A tryptophan in a surface loop is the landmark of this site on the target, a bacterial DUF488 domain-containing protein. Beside that loop lies a helix that ends in a glycine-rich turn, and the binder, a nanobody, was modelled across both.

Target sequence: MSREARIRVARIYDDVEPDDGQRVLVDRIWPRGIRKDDPRVGIWCKGVAPSTELRQWYHHQPERFDEFAARYEAELSGSAALAELHTLAQGGVVTLVTATREVAGSHVAVLANLLKAR

Starting nanobody: QVQLVESGGGVVQPGRSLRLSCAASGFISSIVQMGWYRQAPGKQRELVASINIKNGSTNYADSVKGRFTISRDNSKNTMYLQMNSLKPEDTAVYYCATFANLDDNLYLYWGQGTQVTVSS

Predicted starting complex, target first:
Amino acid sequence: MSREARIRVARIYDDVEPDDGQRVLVDRIWPRGIRKDDPRVGIWCKGVAPSTELRQWYHHQPERFDEFAARYEAELSGSAALAELHTLAQGGVVTLVTATREVAGSHVAVLANLLKAR
Amino acid sequence: QVQLVESGGGVVQPGRSLRLSCAASGFISSIVQMGWYRQAPGKQRELVASINIKNGSTNYADSVKGRFTISRDNSKNTMYLQMNSLKPEDTAVYYCATFANLDDNLYLYWGQGTQVTVSS
Repeated sequence: MSREARIRVARIYDDVEPDDGQRVLVDRIWPRGIRKDDPRVGIWCKGVAPSTELRQWYHHQPERFDEFAARYEAELSGSAALAELHTLAQGGVVTLVTATREVAGSHVAVLANLLKAR
Repeated sequence: QVQLVESGGGVVQPGRSLRLSCAASGFISSIVQMGWYRQAPGKQRELVASINIKNGSTNYADSVKGRFTISRDNSKNTMYLQMNSLKPEDTAVYYCATFANLDDNLYLYWGQGTQVTVSS
């Protein structure tokens, strides 16, 4: 019997938690002030990040979040990167990491819900 | 690219043991996690066990905890699955899988699978 994947979310600038499992940076743009070898990054999987066009359109405007989520989910439809990330999460806890200040209004919230619903 | 070669499957009686092996080659320095998955007829592929290459932490499906042990040989980049106290419900094709972090992306590689059959 398979168990539902355990998905956590974190900001790259916060401390690593013992229960984070595999950390995966899911931003398209490398975080400001983070060295290439910073242990907080883990794996960089920019393939699941929103397109540049969508990210720029959203521009962190909370009133646009529902439309952002729908468009981001459409971008992820059939995504090999998402499928691979989902398979990784079957192997243990995965922490989705982002530089975005407001995690609840970001692509990470959408991505976490997609991974948990599986 | 990463290539995976599995071995060790077979037909055994309930209560017996088998040891599966998975040898990885190619861009092996990029591997970040390895695992065993299985697929029984008519069922979806499911996780059996995984191991994180960096810190050695392991995870197991509840159905195999206490019976199966995943391990690796650091010098040969080979992963093992020790399967003790085998049950008929363990019958499946077992697949080795690896995740590699290449070119700022995640890639998943699969072996061809090895059959494990547990029957009296």

All structures and outcomes here were computed from models of the complex, and none was measured. Numbering is sequential along each chain, with no antibody scheme, and every edited position belongs to the binder.

At the start, the binder's CDR3 ran past that tryptophan, W44, along target residues I43 to G47, and covered E84, T87 and L88 on the helix. CDR2 met the target's Q22 and G91. Each design was compared with the parent, the best sequence up to that point.

## Design 1: positions 59 and 104

With N to E at position 59 and D to I at position 104, the design ranked far lower. In the parent, N59 hydrogen-bonded to the target's G91 backbone, and D104 lay against target W44 and K46. Removing an acid beside that lysine may have hurt, but no reliable complex emerged to show it.

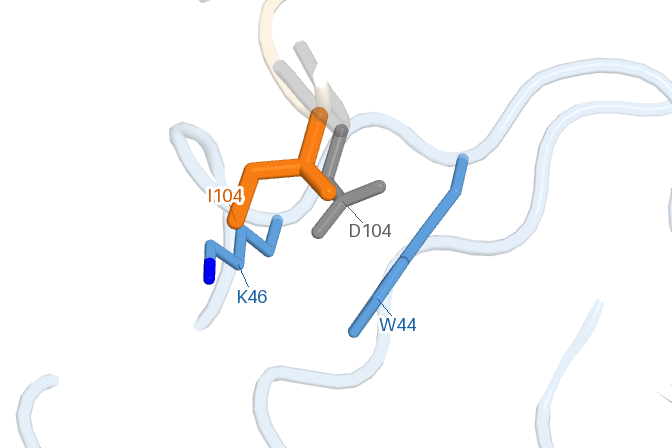
D to I at position 104, overlaid on the parent's pose, with the old side chain gray, the new one orange and target W44 and K46 blue. Throughout, dashed lines are the polar contacts of just the one model drawn; a bond that most other predictions lack is treated as absent in the text.

## Design 2: positions 101 and 108

Predicted affinity was far lower after N to V at position 101 and L to Y at position 108. The binder could not be placed with confidence. Valine cannot reproduce N101's side-chain hydrogen bond to the target's W44 backbone, and tyrosine may have been too bulky where L108 met target E84 and T87.

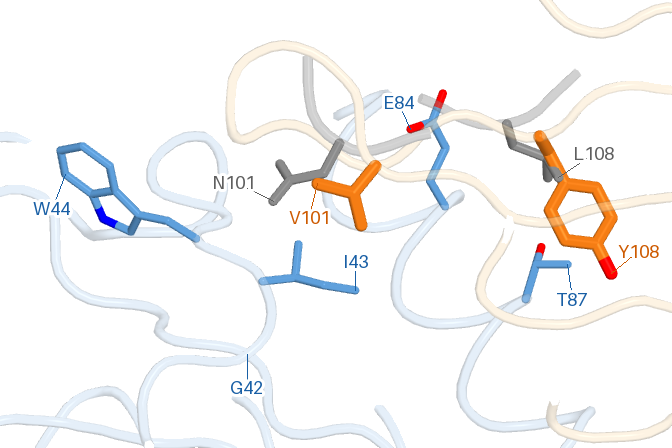
L to Y at position 108 and N to V at position 101, with target I43, W44, E84 and T87.

## Design 3: positions 99 and 105

F to Y at position 99 with N to D at position 105 ranked far lower, and the pose was uncertain. Binder F99 had rested on target T87 and L88, while N105 bonded to the target's G47 backbone. Burying a new hydroxyl or charge could have been costly.

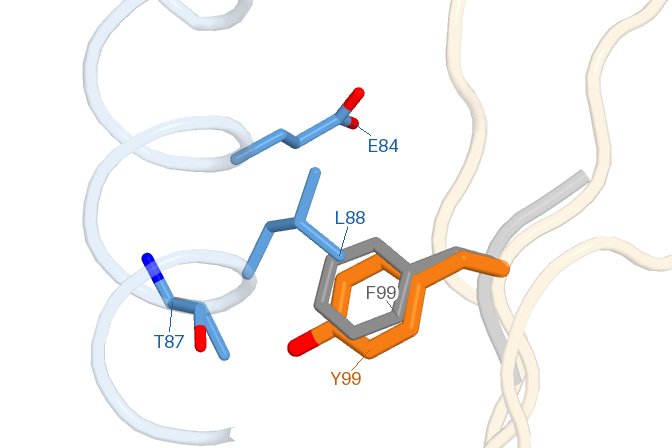
F to Y at position 99, beside target E84, T87 and L88.

## Design 4: positions 54 and 101

Combining K to W at position 54 with N to V at position 101 gave much lower predicted affinity and no dependable pose. Binder K54 had only grazed target P39. The valine, shared with design 2, cast suspicion on losing the bond to target W44, though it was never tested alone.

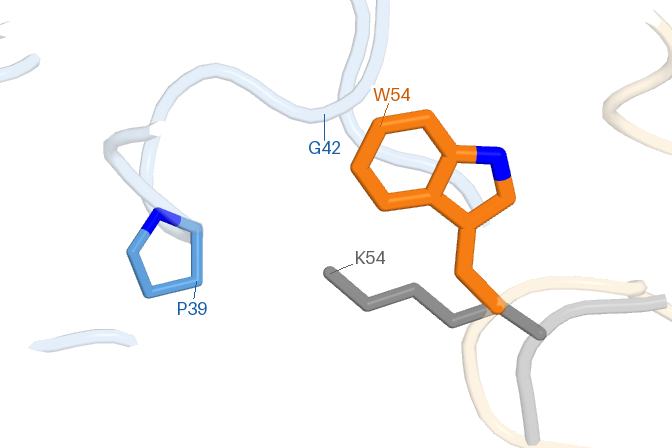
K to W at position 54, near target P39 and G42.

## Design 5: positions 33 and 52

Q to L at position 33 and N to L at position 52 left the ranking about level. Binder L33 settled against target Q22 and I43, while position 52 traded a hydrogen bond to target Q22 for contact with G42. The pose shifted, and CDR3 lost backbone bonds to target K46 and G47. Gains and losses apparently cancelled, and the parent was retained.

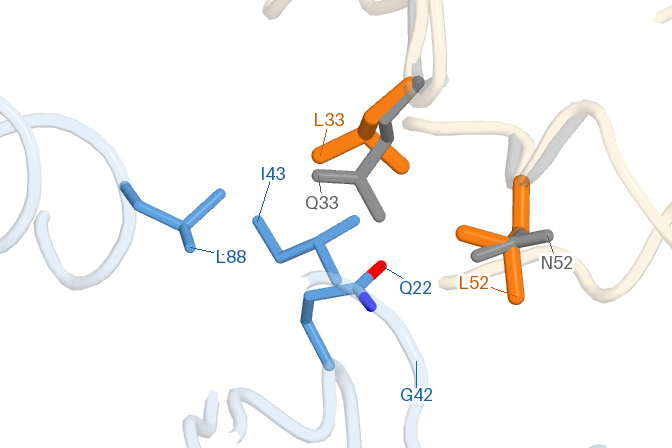
Q to L at position 33 and N to L at position 52, with the parent overlaid on the new pose, near target Q22, G42, I43 and L88.

## Design 6: positions 52 and 108

N to R at position 52 with L to V at position 108 ranked higher. Where N52 had bonded to target Q22, the longer arginine lay along G21 and Q22 and hydrogen-bonded to the V93 backbone. Binder V108 still touched target E84 and T87, without the earlier backbone bond, and binder L106 gained target L85. Arginine's reach plausibly helped, and both edits were carried forward.

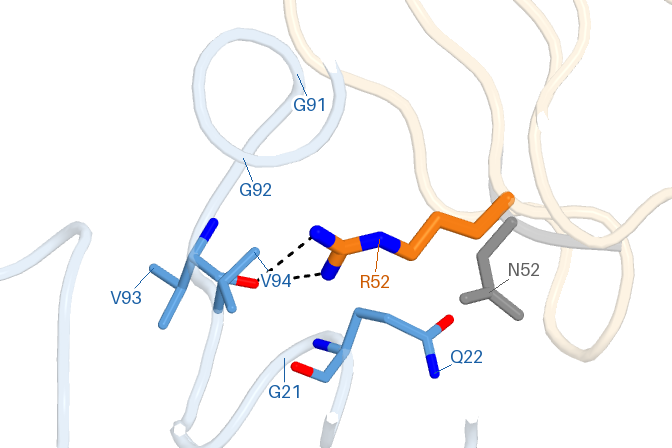
N to R at position 52, with target G21, Q22 and G91 to V94.

## Design 7: positions 101 and 107

Predicted affinity was lower with N to M at position 101 and Y to A at position 107. Methionine touched target I43 and W44 but gave up asparagine's hydrogen bond, and binder D104 and N105 lost their backbone pairing with target K46 and W44. Position 107 remained marginal, so N101 may have been bracing the loop.

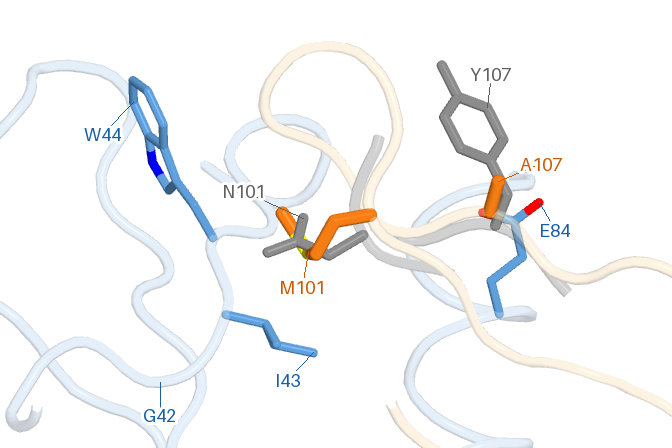
N to M at position 101 and Y to A at position 107, with target I43, W44 and E84.

## Design 8: positions 34 and 52

The design with M to E at position 34 and R to L at position 52 ranked lower. Leucine merely brushed target Q22 and lacked arginine's bond to V93. Position 34 made no lasting target contact either way, but it usually faces the nanobody core, where a charge could be destabilizing.

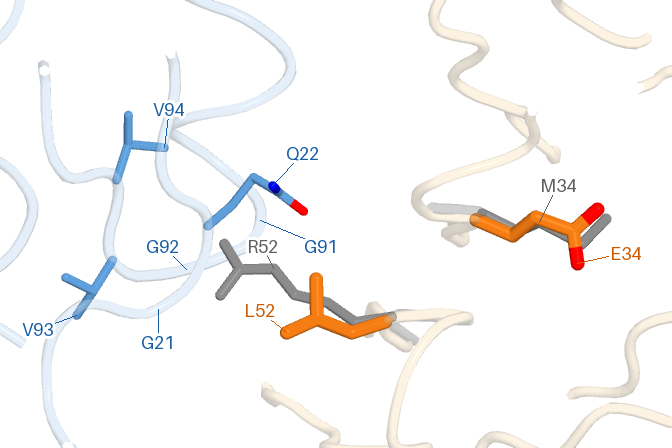
R to L at position 52 and M to E at position 34, with target G21, Q22 and G91 to V94.

## Design 9: positions 50 and 104

S to T at position 50 and D to Y at position 104 lowered predicted affinity. Threonine kept the bond to target G91, and tyrosine kept the contacts with target W44 and K46. Binder L106 did slip from target L85, but the contacts explained little of the decline.

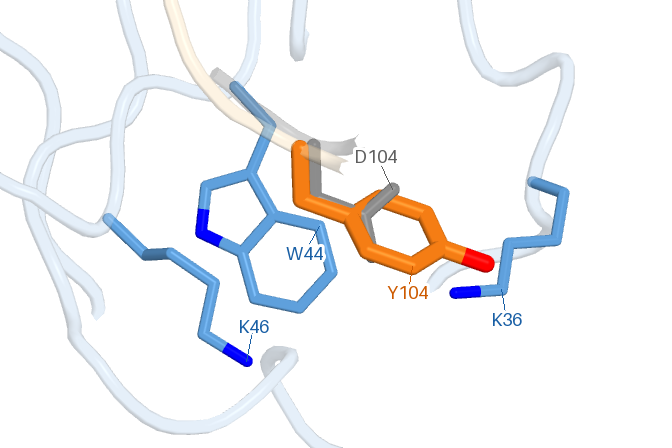
D to Y at position 104, beside target K36, W44 and K46.

## Design 10: positions 50 and 104

S to H at position 50 with D to W at position 104 ranked far lower and yielded no trustworthy pose. The binder's small S50 had sat directly against target G91, so histidine may not have fitted. Tryptophan also replaced the acid beside target K46 with considerable bulk.

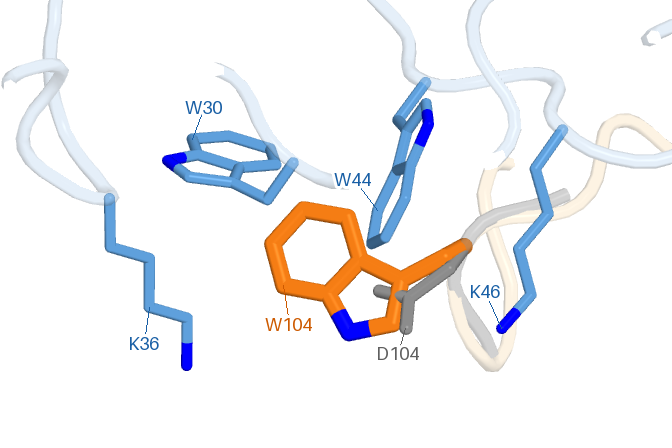
D to W at position 104, among target W30, K36, W44 and K46.

## Design 11: positions 59 and 106

Predicted affinity fell far below the parent's with N to P at position 59 and L to Y at position 106. Binder L106 had occupied a pocket formed by target I43, C45, E84, L85 and L88. Tyrosine may have overfilled it, and proline cannot donate a hydrogen bond to target G91. The model was too uncertain to confirm either explanation.

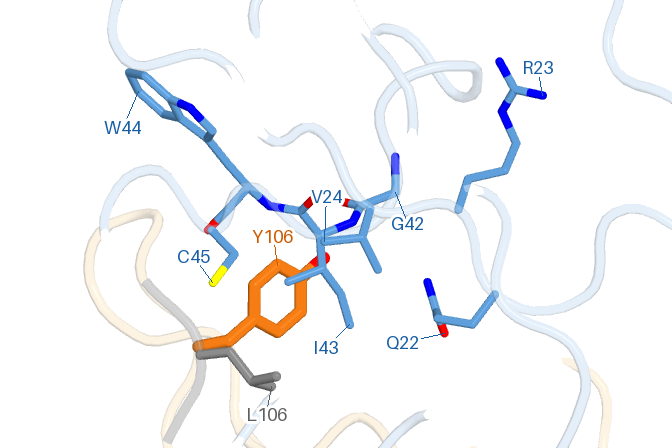
L to Y at position 106, overlaid on the parent's pose, with target Q22 to V24 and G42 to C45.

## Design 12: positions 107 and 108

Y to D at position 107 and V to D at position 108 produced a far lower ranking, with no settled pose. Binder Y107 had skimmed target E84, and V108 had leaned on E84 and T87. Two acids so near that glutamate were probably repelled.

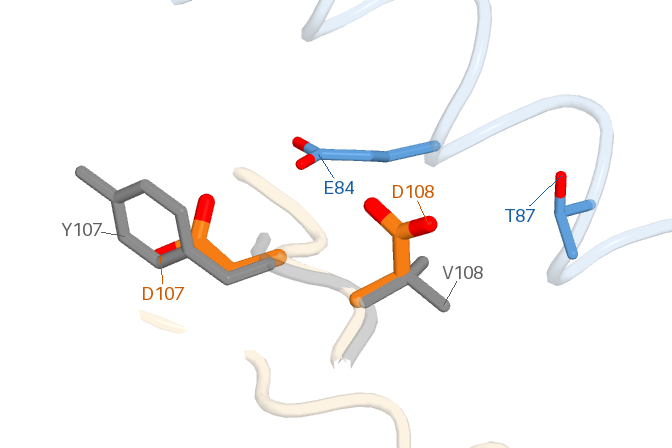
V to D at position 108 and Y to D at position 107, overlaid on the parent's pose, beside target E84 and T87.

## Design 13: positions 99 and 107

Predicted affinity was higher with F to I at position 99 and Y to K at position 107. Isoleucine preserved the packing on target T87 and L88, while lysine, like tyrosine, hardly reached target E84. Binder Q33 and R52 gained bonds to the target's L88 backbone, binder Y37 switched its bond from target T87 to Q90, and binder S50 lost its bond to G91. A closer fit or a favorable charge near E84 could account for the gain. Both edits entered the parent.

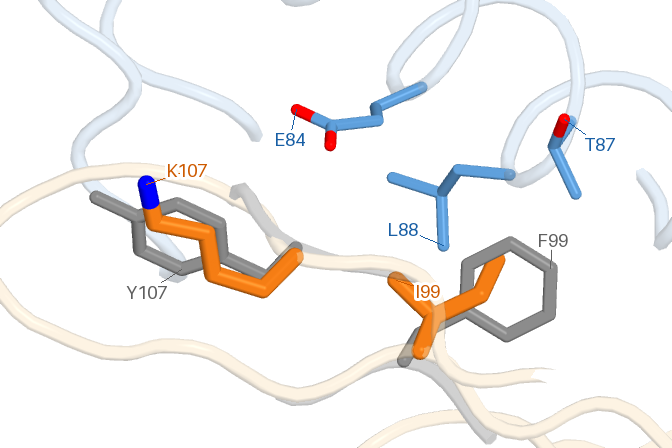
F to I at position 99 and Y to K at position 107, with target E84, T87 and L88.

## Design 14: positions 52 and 106

R to Y at position 52 with L to K at position 106 ranked far lower, leaving the binder's placement unresolved. R52 had bonded to the target backbone at L88, G92 and V93, a network tyrosine was unlikely to match. Lysine would also have brought a charge into leucine's largely hydrophobic pocket.

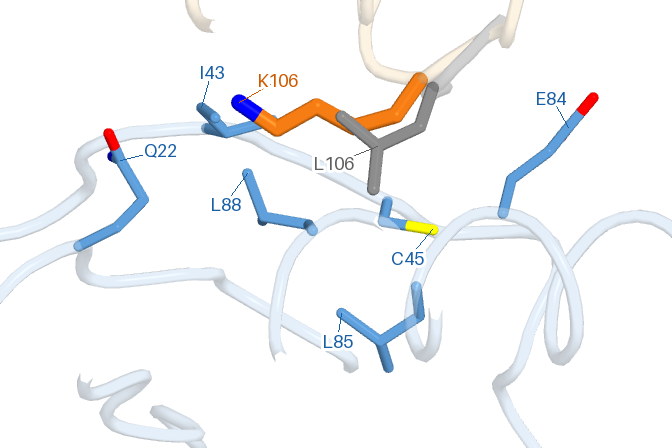
L to K at position 106, overlaid on the parent's pose, among target I43, C45, E84, L85 and L88.

## Design 15: positions 105 and 108

After N to D at position 105 and V to F at position 108, predicted affinity was much lower. Both positions kept their contacts and even added some, although binder Q33 lost its bond to target L88 and binder L106 drew away from that residue. The contacts did not explain so large a drop; an acid near backbone carbonyls or crowding by phenylalanine might.

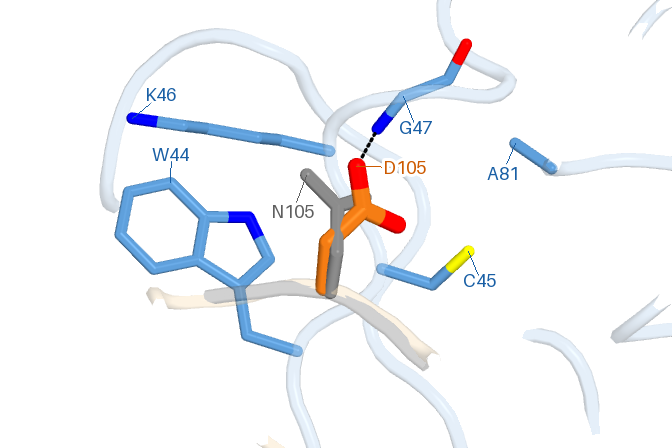
N to D at position 105, with target W44 to G47 and A81.

## Design 16: positions 33 and 105

The design carrying Q to E at position 33 and N to F at position 105 ranked far lower. Binder Q33 had bonded to the backbone of target T87 and L88, whereas glutamate, lacking a side-chain donor, scarcely met them. Phenylalanine kept the backbone pairing with target W44 but lost the bond to G47. Either missing amide could have mattered.

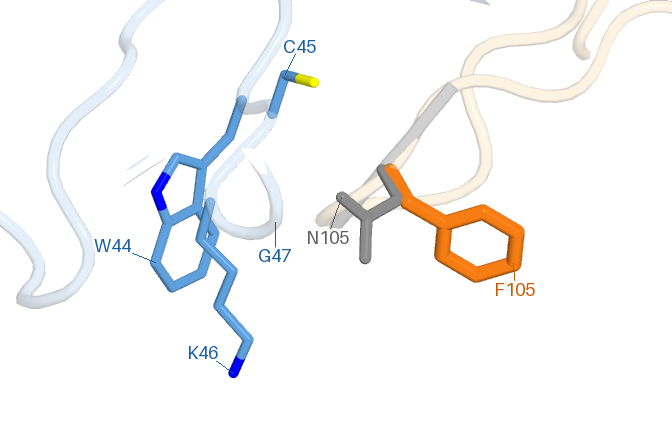
N to F at position 105, along target W44 to G47.

## Design 17: positions 52 and 108

R to L at position 52 and V to L at position 108 sharply lowered predicted affinity. L52 touched target Q22 but made none of arginine's backbone bonds. L108 still covered target E84 and T87 and regained a backbone bond to E84. As in design 8, losing arginine seemed the likelier cause.

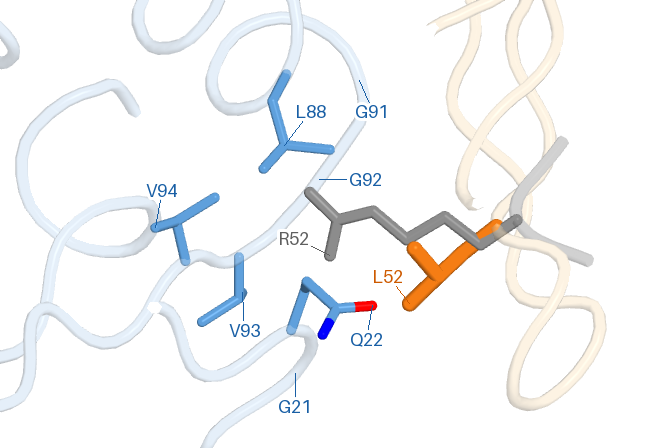
R to L at position 52, with target Q22, L88, G92 and V93.

## Design 18: positions 32 and 106

With V to Y at position 32 and L to V at position 106, the design ranked higher. Tyrosine added target Q22 to the existing I43 contact, and V106 stayed in the pocket, though short of target L88. Binder Y37 and S50 recovered their bonds to target T87 and G91, while Y37's bond to Q90 and binder Q33's to L88 disappeared. The ring's wider coverage may have helped, and both edits were kept.

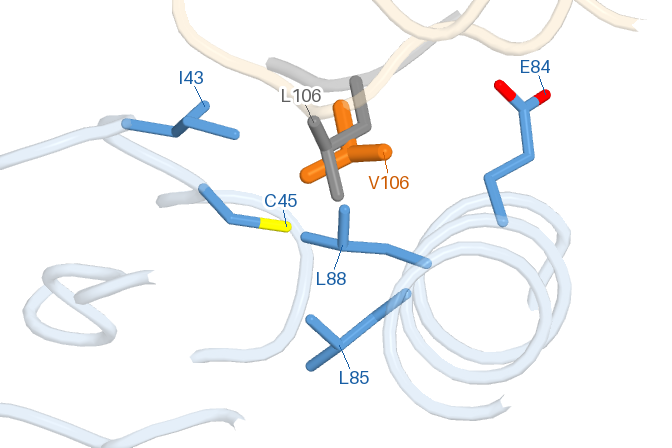
L to V at position 106, among target I43, C45, E84, L85 and L88.

## Design 19: positions 50 and 99

S to K at position 50 with I to V at position 99 ranked far lower and gave no credible pose. Lysine may have been too long where serine bonded to target G91, and valine would have offered target T87 and L88 less surface than isoleucine did.

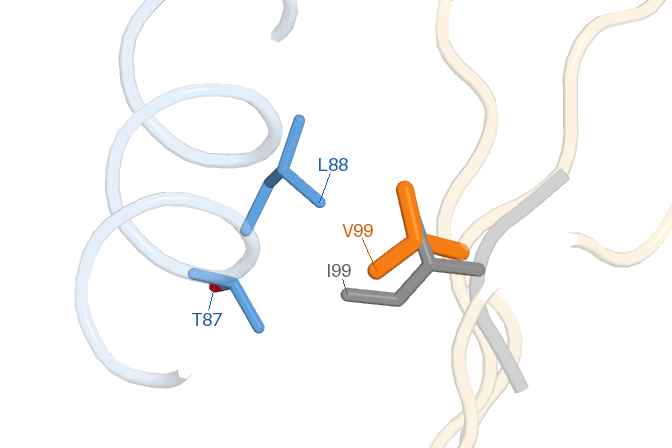
I to V at position 99, overlaid on the parent's pose, beside target T87 and L88.

## What the target favors

Design 18 was the best overall and ranked far higher than the start. It carried Y32, R52, I99, V106, K107 and V108, and its confidently predicted interface included salt bridges from binder D62 and D104 to target R3 and K46, respectively.

Final nanobody: QVQLVESGGGVVQPGRSLRLSCAASGFISSIYQMGWYRQAPGKQRELVASIRIKNGSTNYADSVKGRFTISRDNSKNTMYLQMNSLKPEDTAVYYCATIANLDDNVKVYWGQGTQVTVSS

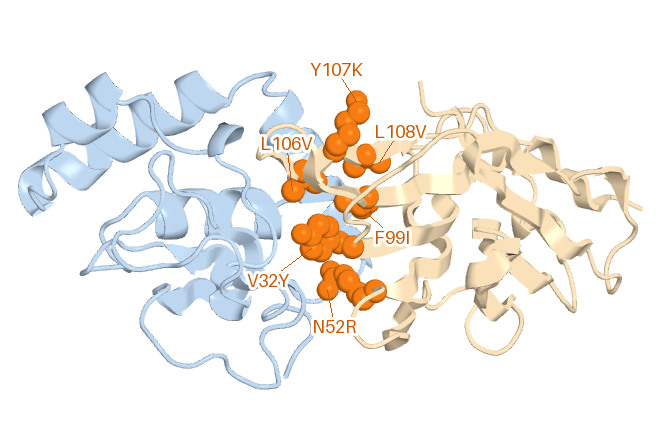
The final complex, with the target pale blue, the binder pale orange and side chains that differ from the start as orange spheres.

Because edits came in pairs, each position's preference is an inference. The predictions favored polar side chains able to bond to the target's exposed backbone: binder R52 for L88, G92 and V93, a small S50 for G91, and N101 and N105 for the stretch from W44 to G47. They also favored keeping the binder's Q33 and N59, and its acidic D104 beside target K46.

Against the target helix and the pocket beside it, the predictions preferred compact aliphatic residues, namely binder I99, V106 and V108. An aromatic ring suited position 32, over target Q22 and I43, and lysine was accommodated at peripheral position 107. The edits to avoid, by these predictions, were added bulk at position 50, aromatics at 104, 105, 106 or 108, a charge at 106, acids near target E84, and replacements that removed hydrogen-bond donors facing the target backbone.